Nanobody recognition of an Aquimarina DUF2383 domain-containing protein

Target sequence: MKINYQEIQELLKMTFKSEKMYYEAAEILQIVELKRFLNHQSVERNKYANELTESLVFNNIEPDMLFVKKGIQKLNRLDLKIVLENSKYIHVVRKCMSYDEDIIDKCALIARDKVIPVDILEVTTRLMTFLIFQGIDGSQIIEELKEKDNQKKKTKVIQFKNNLL

Starting nanobody: QVQLVESGGGLVQAGGSLRLSCAASGSIFGINVAGWYRQAPGKERELVAAINSSGSAKYADSVKGRFTISRDNAKNTVYLQMNSLKPEDTAVYYCNFLGLIGYRLGEDLHRYWGKGTPVTVSS

A model of the two together, with the target as the first chain:
Amino acid sequence: MKINYQEIQELLKMTFKSEKMYYEAAEILQIVELKRFLNHQSVERNKYANELTESLVFNNIEPDMLFVKKGIQKLNRLDLKIVLENSKYIHVVRKCMSYDEDIIDKCALIARDKVIPVDILEVTTRLMTFLIFQGIDGSQIIEELKEKDNQKKKTKVIQFKNNLL
Amino acid sequence: QVQLVESGGGLVQAGGSLRLSCAASGSIFGINVAGWYRQAPGKERELVAAINSSGSAKYADSVKGRFTISRDNAKNTVYLQMNSLKPEDTAVYYCNFLGLIGYRLGEDLHRYWGKGTPVTVSS
Repeated sequence: MKINYQEIQELLKMTFKSEKMYYEAAEILQIVELKRFLNHQSVERNKYANELTESLVFNNIEPDMLFVKKGIQKLNRLDLKIVLENSKYIHVVRKCMSYDEDIIDKCALIARDKVIPVDILEVTTRLMTFLIFQGIDGSQIIEELKEKDNQKKKTKVIQFKNNLL
Repeated sequence: QVQLVESGGGLVQAGGSLRLSCAASGSIFGINVAGWYRQAPGKERELVAAINSSGSAKYADSVKGRFTISRDNAKNTVYLQMNSLKPEDTAVYYCNFLGLIGYRLGEDLHRYWGKGTPVTVSS
């Protein structure tokens, strides 16, 4: 019985694409704490994408890297730059996290497949768990950035508080 | 560059044994999955055996109980012990590695193929 590997290839593509999205966001944003968080997200997604690749090959499923490459090429860098020029870095983070929700849904769909090899299920489940927990951390960072923006509007503090670093 | 070199193929009588070796030259930091594939004339290439980094192995149904895949990480070498050979096992055998190369951690895994070693099992 053959596995419907099209969903698994989609997950692989989405994971590499998410890696690229976080990498690009980290390159553009200049807030140190945020840059550190985004780089961590990118590195972890690369690790999970490689683990998915390994699990596919071990189970005699050829990773469709052309499909992955085409998915990454659809990412529009110009949209990210336009948002950043207006101090809307919270929006950039939200776009990345919204895509995480799509990946979580894909992981859940794959996990319901009764014939999925255990090696692939194991990686898929760990990726899903990671993304759910990182969504909590990402939401915390968004709230902190909102509070800092409101305080800067009220006080017009120019350089007094380097403690933002 | 990474190159894979197979050895150990040849002509053998039915019921006999062969041991295939596949060694990587060049810099590989690690082999995540190694596999042996075979292709008989007029047929598609098929997976024979695969082994992952933890040493877990998988086999095609046609070779279970007769073939054993193993690896020596220190030598970046993978072996296929083929016992109780049948004429149906006649094919060109290819090794394949999935792993990382060079100096850059966090890079995507790459697939490498050997050139193949012919195995002929006569009745």

Numbering is sequential along each chain and follows no antibody scheme. All structures and binding outcomes here are computed, with no experiment behind them.

The site is mostly helical. Target Glu54, Val57 and Phe58 form a patch covered by binder Val33 (CDR1), Ala50 and Asn52 (CDR2), and Leu98 (CDR3). The CDR3 backbone hydrogen-bonds to target Asn46 and Asn50. Each variant is made from the best design so far, called the reference, which is initially the starting nanobody.

For Asp108Tyr + Leu109Thr, in CDR3, the predicted change in binding is a decrease. The tyrosine removes a negative charge near target Glu19 and extends packing from target Phe16 to Met65 and Ile72. However, hydrogen bonds disappear between binder position 108 and target Asn46, and between the binder backbone at 107 and 109 and target Asn50. The added packing apparently fails to repay them.

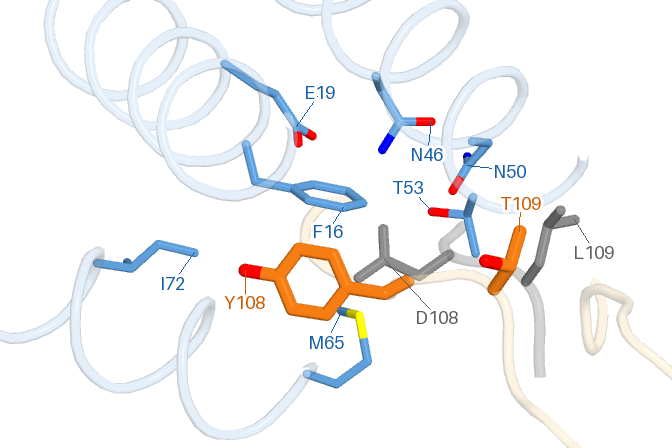
Asp108Tyr + Leu109Thr near target Phe16, Asn46 and Asn50, with old side chains gray, new ones orange and target residues blue. Here and below, any dashes link polar atoms that lie close in one sampled model; only those that persist from model to model count as bonds in the text.

Asn52Gln + Gly106Ser is predicted to weaken binding greatly. In the reference, binder Asn52 rests on target Phe58, and the backbone of CDR3 Gly106 bonds to target Asn46. The variant has no reliable bound pose, so its contacts cannot explain the loss.

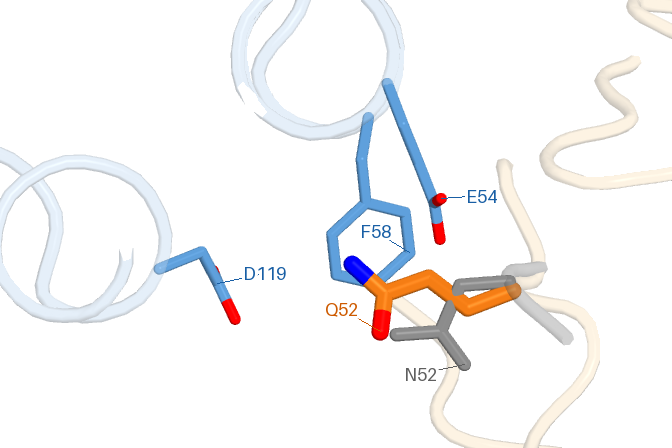
Asn52Gln laid onto the reference pose, beside target Glu54, Phe58 and Asp119.

Modelled binding by Lys58Leu + Gly106Gln falls far behind that of the reference. No dependable placement emerges. Leucine cannot reproduce the CDR2 lysine's hydrogen bond to target Asn59 or its salt bridge to target Asp119. Both replacements of binder Gly106 accompany large losses, so the loop may need glycine's flexibility, although neither is tested alone.

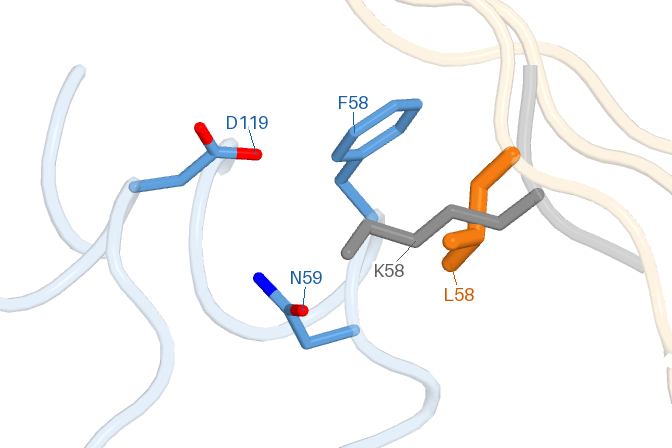
Lys58Leu beside target Phe58, Asn59 and Asp119.

Under Val33Pro + Arg111Lys, the interface is expected to become much weaker. Binder Val33 originally touches target Glu54, Val57 and Phe58, while CDR3 Arg111 lies against target Val57 and pairs with target Glu62. The new pose is uncertain. Proline may distort the backbone, and lysine keeps the charge but lacks arginine's flat guanidinium group.

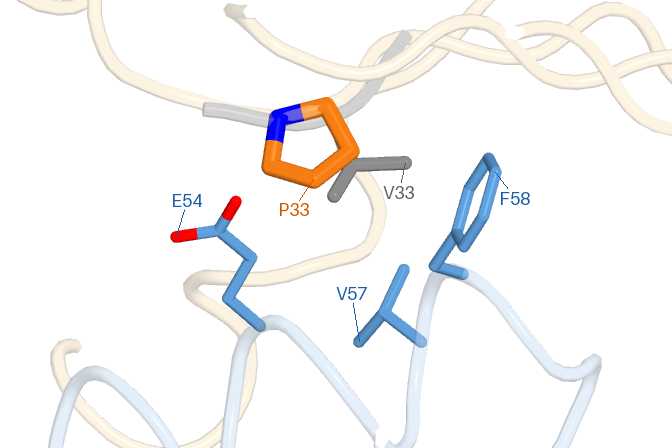
Val33Pro laid onto the reference pose, beside target Glu54, Val57 and Phe58.

Carrying Asn52Tyr + Arg111His, the binder forms a far weaker predicted interaction than the reference. Again it cannot be placed with confidence. The shorter, mostly neutral histidine probably forfeits the salt bridge to target Glu62, and a rigid tyrosine may fit poorly beside target Phe58.

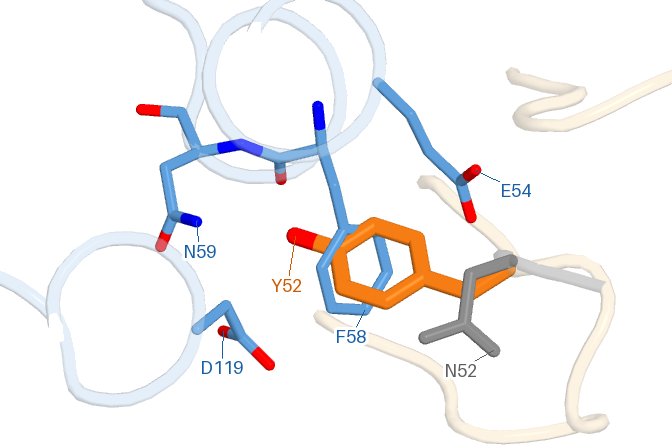
Asn52Tyr laid onto the reference pose, beside target Glu54, Phe58 and Asp119.

For Val33Leu + Asn52Arg, the prediction is better binding, and this variant becomes the reference. Leucine keeps valine's partners. Arginine retains the contact with target Phe58 and adds salt bridges to target Glu54 and Asp119, suggesting that a long cation suits this acid-flanked ring. The pose shifts: binder Asp108 pairs with target Lys69, while binder Asn32 loses its hold on target Glu54 and binder Lys58 its bridge to target Asp119. The two mutations' shares cannot be separated.

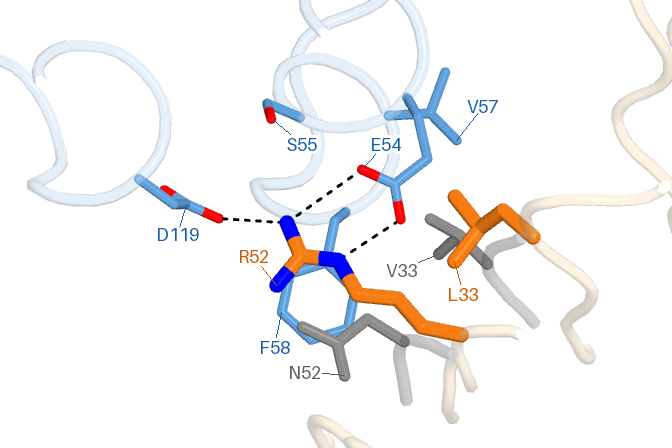
Val33Leu + Asn52Arg beside target Glu54, Val57, Phe58 and Asp119.

With Asn32Arg + Gly102Ser, computed binding increases, and both mutations are carried forward. The old residues only graze the target. In CDR1, Arg32 now lies against target Asn50 and forms a salt bridge with target Glu54. In CDR3, Ser102 hydrogen-bonds to target Glu19, and neighbouring binder Tyr103 reaches target Ile72. Each mutation gives a carboxylate a partner, so either may contribute.

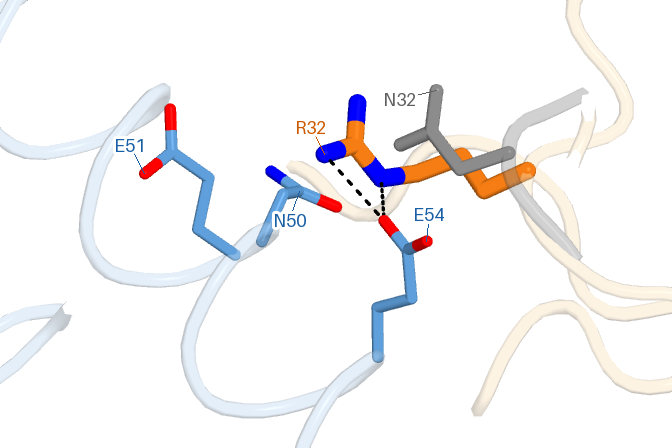
Asn32Arg beside target Asn50, Glu51 and Glu54.

Leu100Ala + Leu105Arg, in CDR3, leaves predicted binding essentially unchanged, and the reference stands. Alanine gives up most of the contact with target Asn50, which suggests that this packing is dispensable. Neither leucine nor arginine at binder position 105 touches the target consistently.

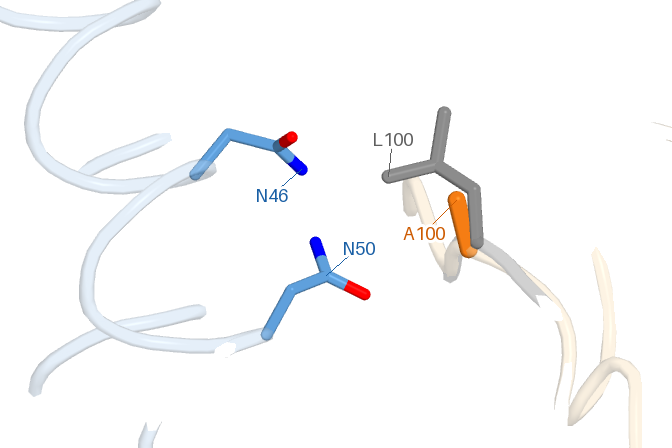
Leu100Ala beside target Asn46 and Asn50.

Modelled binding by Leu98Phe + Leu109Pro trails that of the reference. Phenylalanine keeps target Thr53 and Val57 but loses Glu54, and binder Arg111 comes away from target Val57. Proline touches target Met65 as leucine does. The ring may crowd the patch, or proline may constrain CDR3 unfavorably.

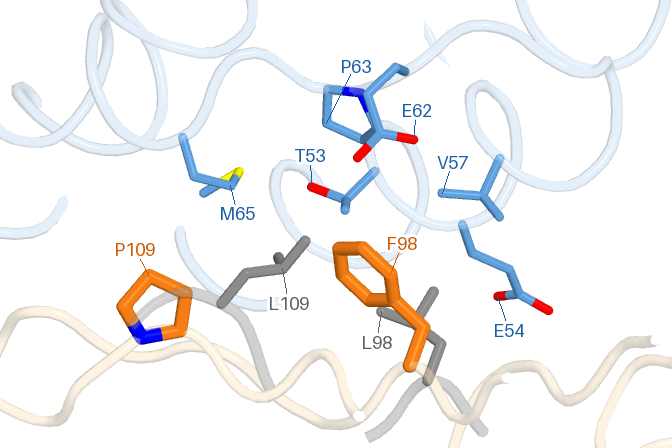
Leu98Phe + Leu109Pro beside target Thr53, Glu54, Val57 and Met65.

Under Leu33Phe + Arg111Trp, the interface is expected to weaken. Phenylalanine loses the packing against target Glu54, and tryptophan stays on target Val57 but cannot form the salt bridge to target Glu62. Framework Leu47 also leaves target Asn60. New hydrogen bonds, including those from binder Ser53 to target Glu54, seem insufficient compensation.

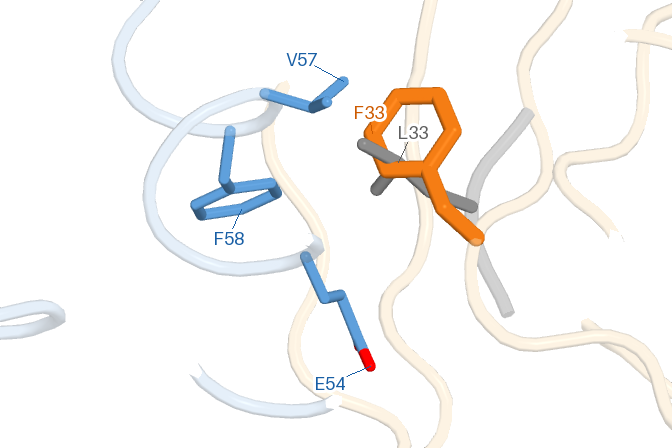
Leu33Phe beside target Glu54, Val57 and Phe58.

Carrying Tyr103Phe + Leu105Arg, the binder forms a stronger predicted interaction and becomes the new reference. Tyrosine packs only against target Ile72, whereas phenylalanine nestles among target Phe16, Met65, Val68, Lys69 and Ile72, with a backbone hydrogen bond to target Lys20. Binder Arg105 meets target Tyr23, binder Arg104 meets target Glu19, and binder Glu107 replaces Asp108 as the partner of target Lys69. Losing the hydroxyl plausibly lets the ring enter a largely nonpolar pocket. Leu105Arg brings no gain alongside Leu100Ala, which points toward the phenylalanine, though the arginine may help in this setting.

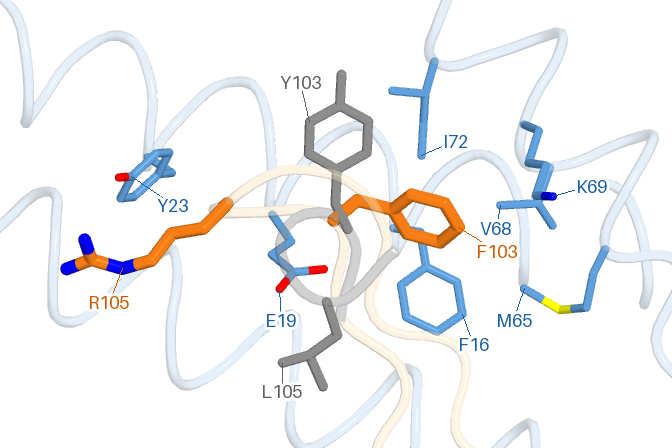
Tyr103Phe + Leu105Arg among target Phe16, Tyr23, Met65, Val68, Lys69 and Ile72.

For Phe103Gln + Arg111Lys, the prediction is far worse binding. Glutamine stays by target Phe16 and Ile72 but exchanges packing against target Met65, Val68 and Lys69 for Glu19 and Lys20. Lysine preserves the salt bridge to target Glu62 yet leaves target Val57. Both give up nonpolar contact, which probably outweighs the hydrogen bonds gained by CDR2.

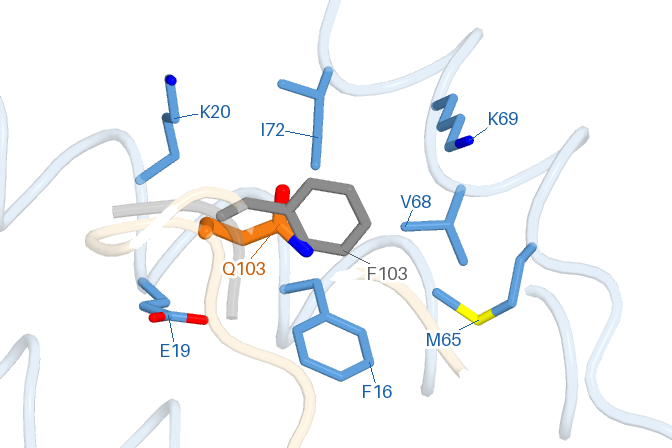
Phe103Gln among target Phe16, Glu19, Lys20, Met65 and Ile72.

With Ala57Val + Phe103Leu, computed binding decreases sharply. Either residue at CDR2 position 57 merely brushes target Phe58. Leucine retains only target Phe16 and Ile72 in the pocket, while binder Ser102 and Arg105 release target Glu19 and Tyr23, respectively. Hydrophobicity alone therefore seems inadequate, and the ring's size and shape probably matter.

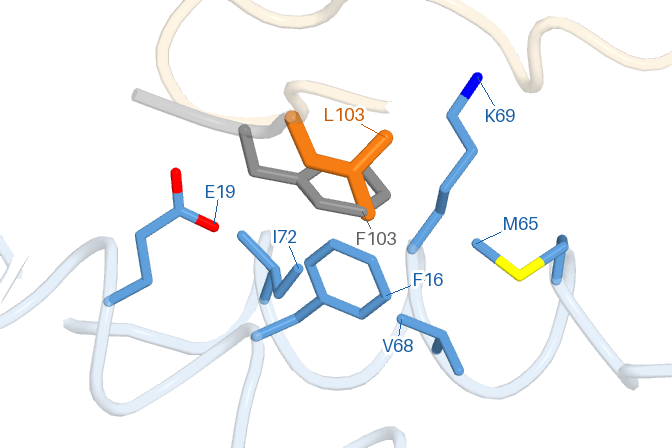
Phe103Leu among target Phe16, Met65, Val68, Lys69 and Ile72.

Ser56Val + Leu100Tyr is predicted to weaken binding. CDR2 position 56 remains at the fringe of target Phe58. Tyrosine gains packing against target Asn50, but binder Phe103 loses its backbone bond to target Lys20, and binder Arg52 and Glu107 lose packing against target Glu54 and Lys69, respectively. Accommodating the larger residue may disturb more useful contacts.

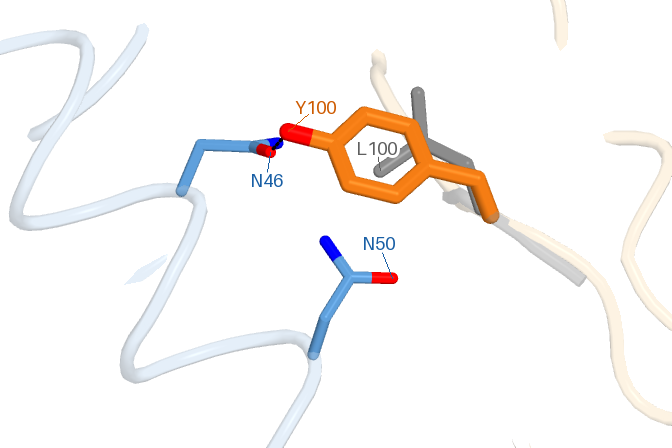
Leu100Tyr beside target Asn46 and Asn50.

Modelled binding by Ile101Arg + Arg105Val falls short of that of the reference. CDR3 Ile101 rests on target Phe16 and Met65 and bonds through its backbone to target Asn46 and Asn50, whereas arginine there makes no lasting contact. The pose shifts, and binder position 105 trades target Tyr23 for Val43. The backbone of binder Gly106 and Glu107 takes over the two asparagines, but binder Ser102 loses target Glu19. A charged side chain seems ill suited to isoleucine's nonpolar seat.

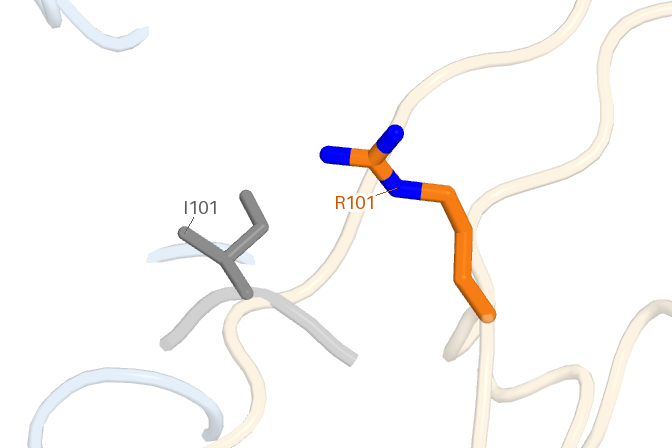
Ile101Arg with the old binder laid onto the new pose and no target residue near enough to draw.

The best design carries Asn32Arg + Val33Leu + Asn52Arg + Gly102Ser + Tyr103Phe + Leu105Arg. Its interface is modelled with confidence, and it is predicted to bind far better than the starting nanobody.

Final sequence: QVQLVESGGGLVQAGGSLRLSCAASGSIFGIRLAGWYRQAPGKERELVAAIRSSGSAKYADSVKGRFTISRDNAKNTVYLQMNSLKPEDTAVYYCNFLGLISFRRGEDLHRYWGKGTPVTVSS

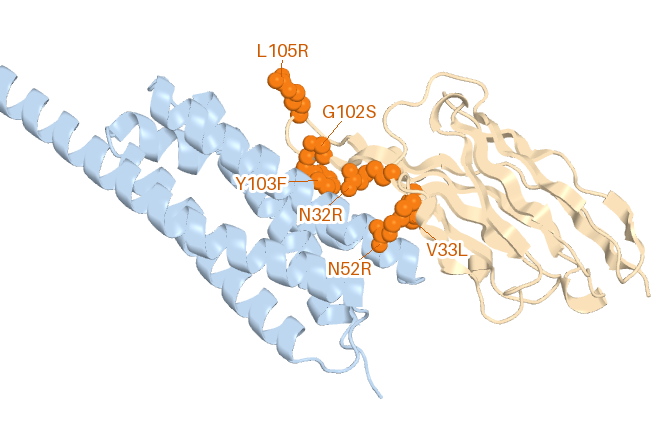
The final complex, with the target pale blue, the binder pale orange and side chains that differ from the start as orange spheres.

The predictions favor a binder that covers two nonpolar areas and pairs with the acidic residues around them. Near target Phe16, Met65 and Ile72, they favor phenylalanine at binder position 103 and isoleucine at 101. Over the patch around target Val57, they favor leucines at binder positions 33 and 98. Binder arginines at 32, 52 and 111 engage target Glu54, Asp119 and Glu62, binder Ser102 and Arg104 engage target Glu19, and binder Arg105 covers target Tyr23.

Because every mutation comes in a pair, individual preferences remain inferences. The predictions argue against aromatic bulk at binder positions 33, 98 and 100, proline at 33 or 109, a charge at 101, smaller or more polar residues at 103, and replacement of Arg111 or, in the starting pose, Gly106. Above all, they disfavor new contacts gained at the expense of established packing and backbone hydrogen bonds.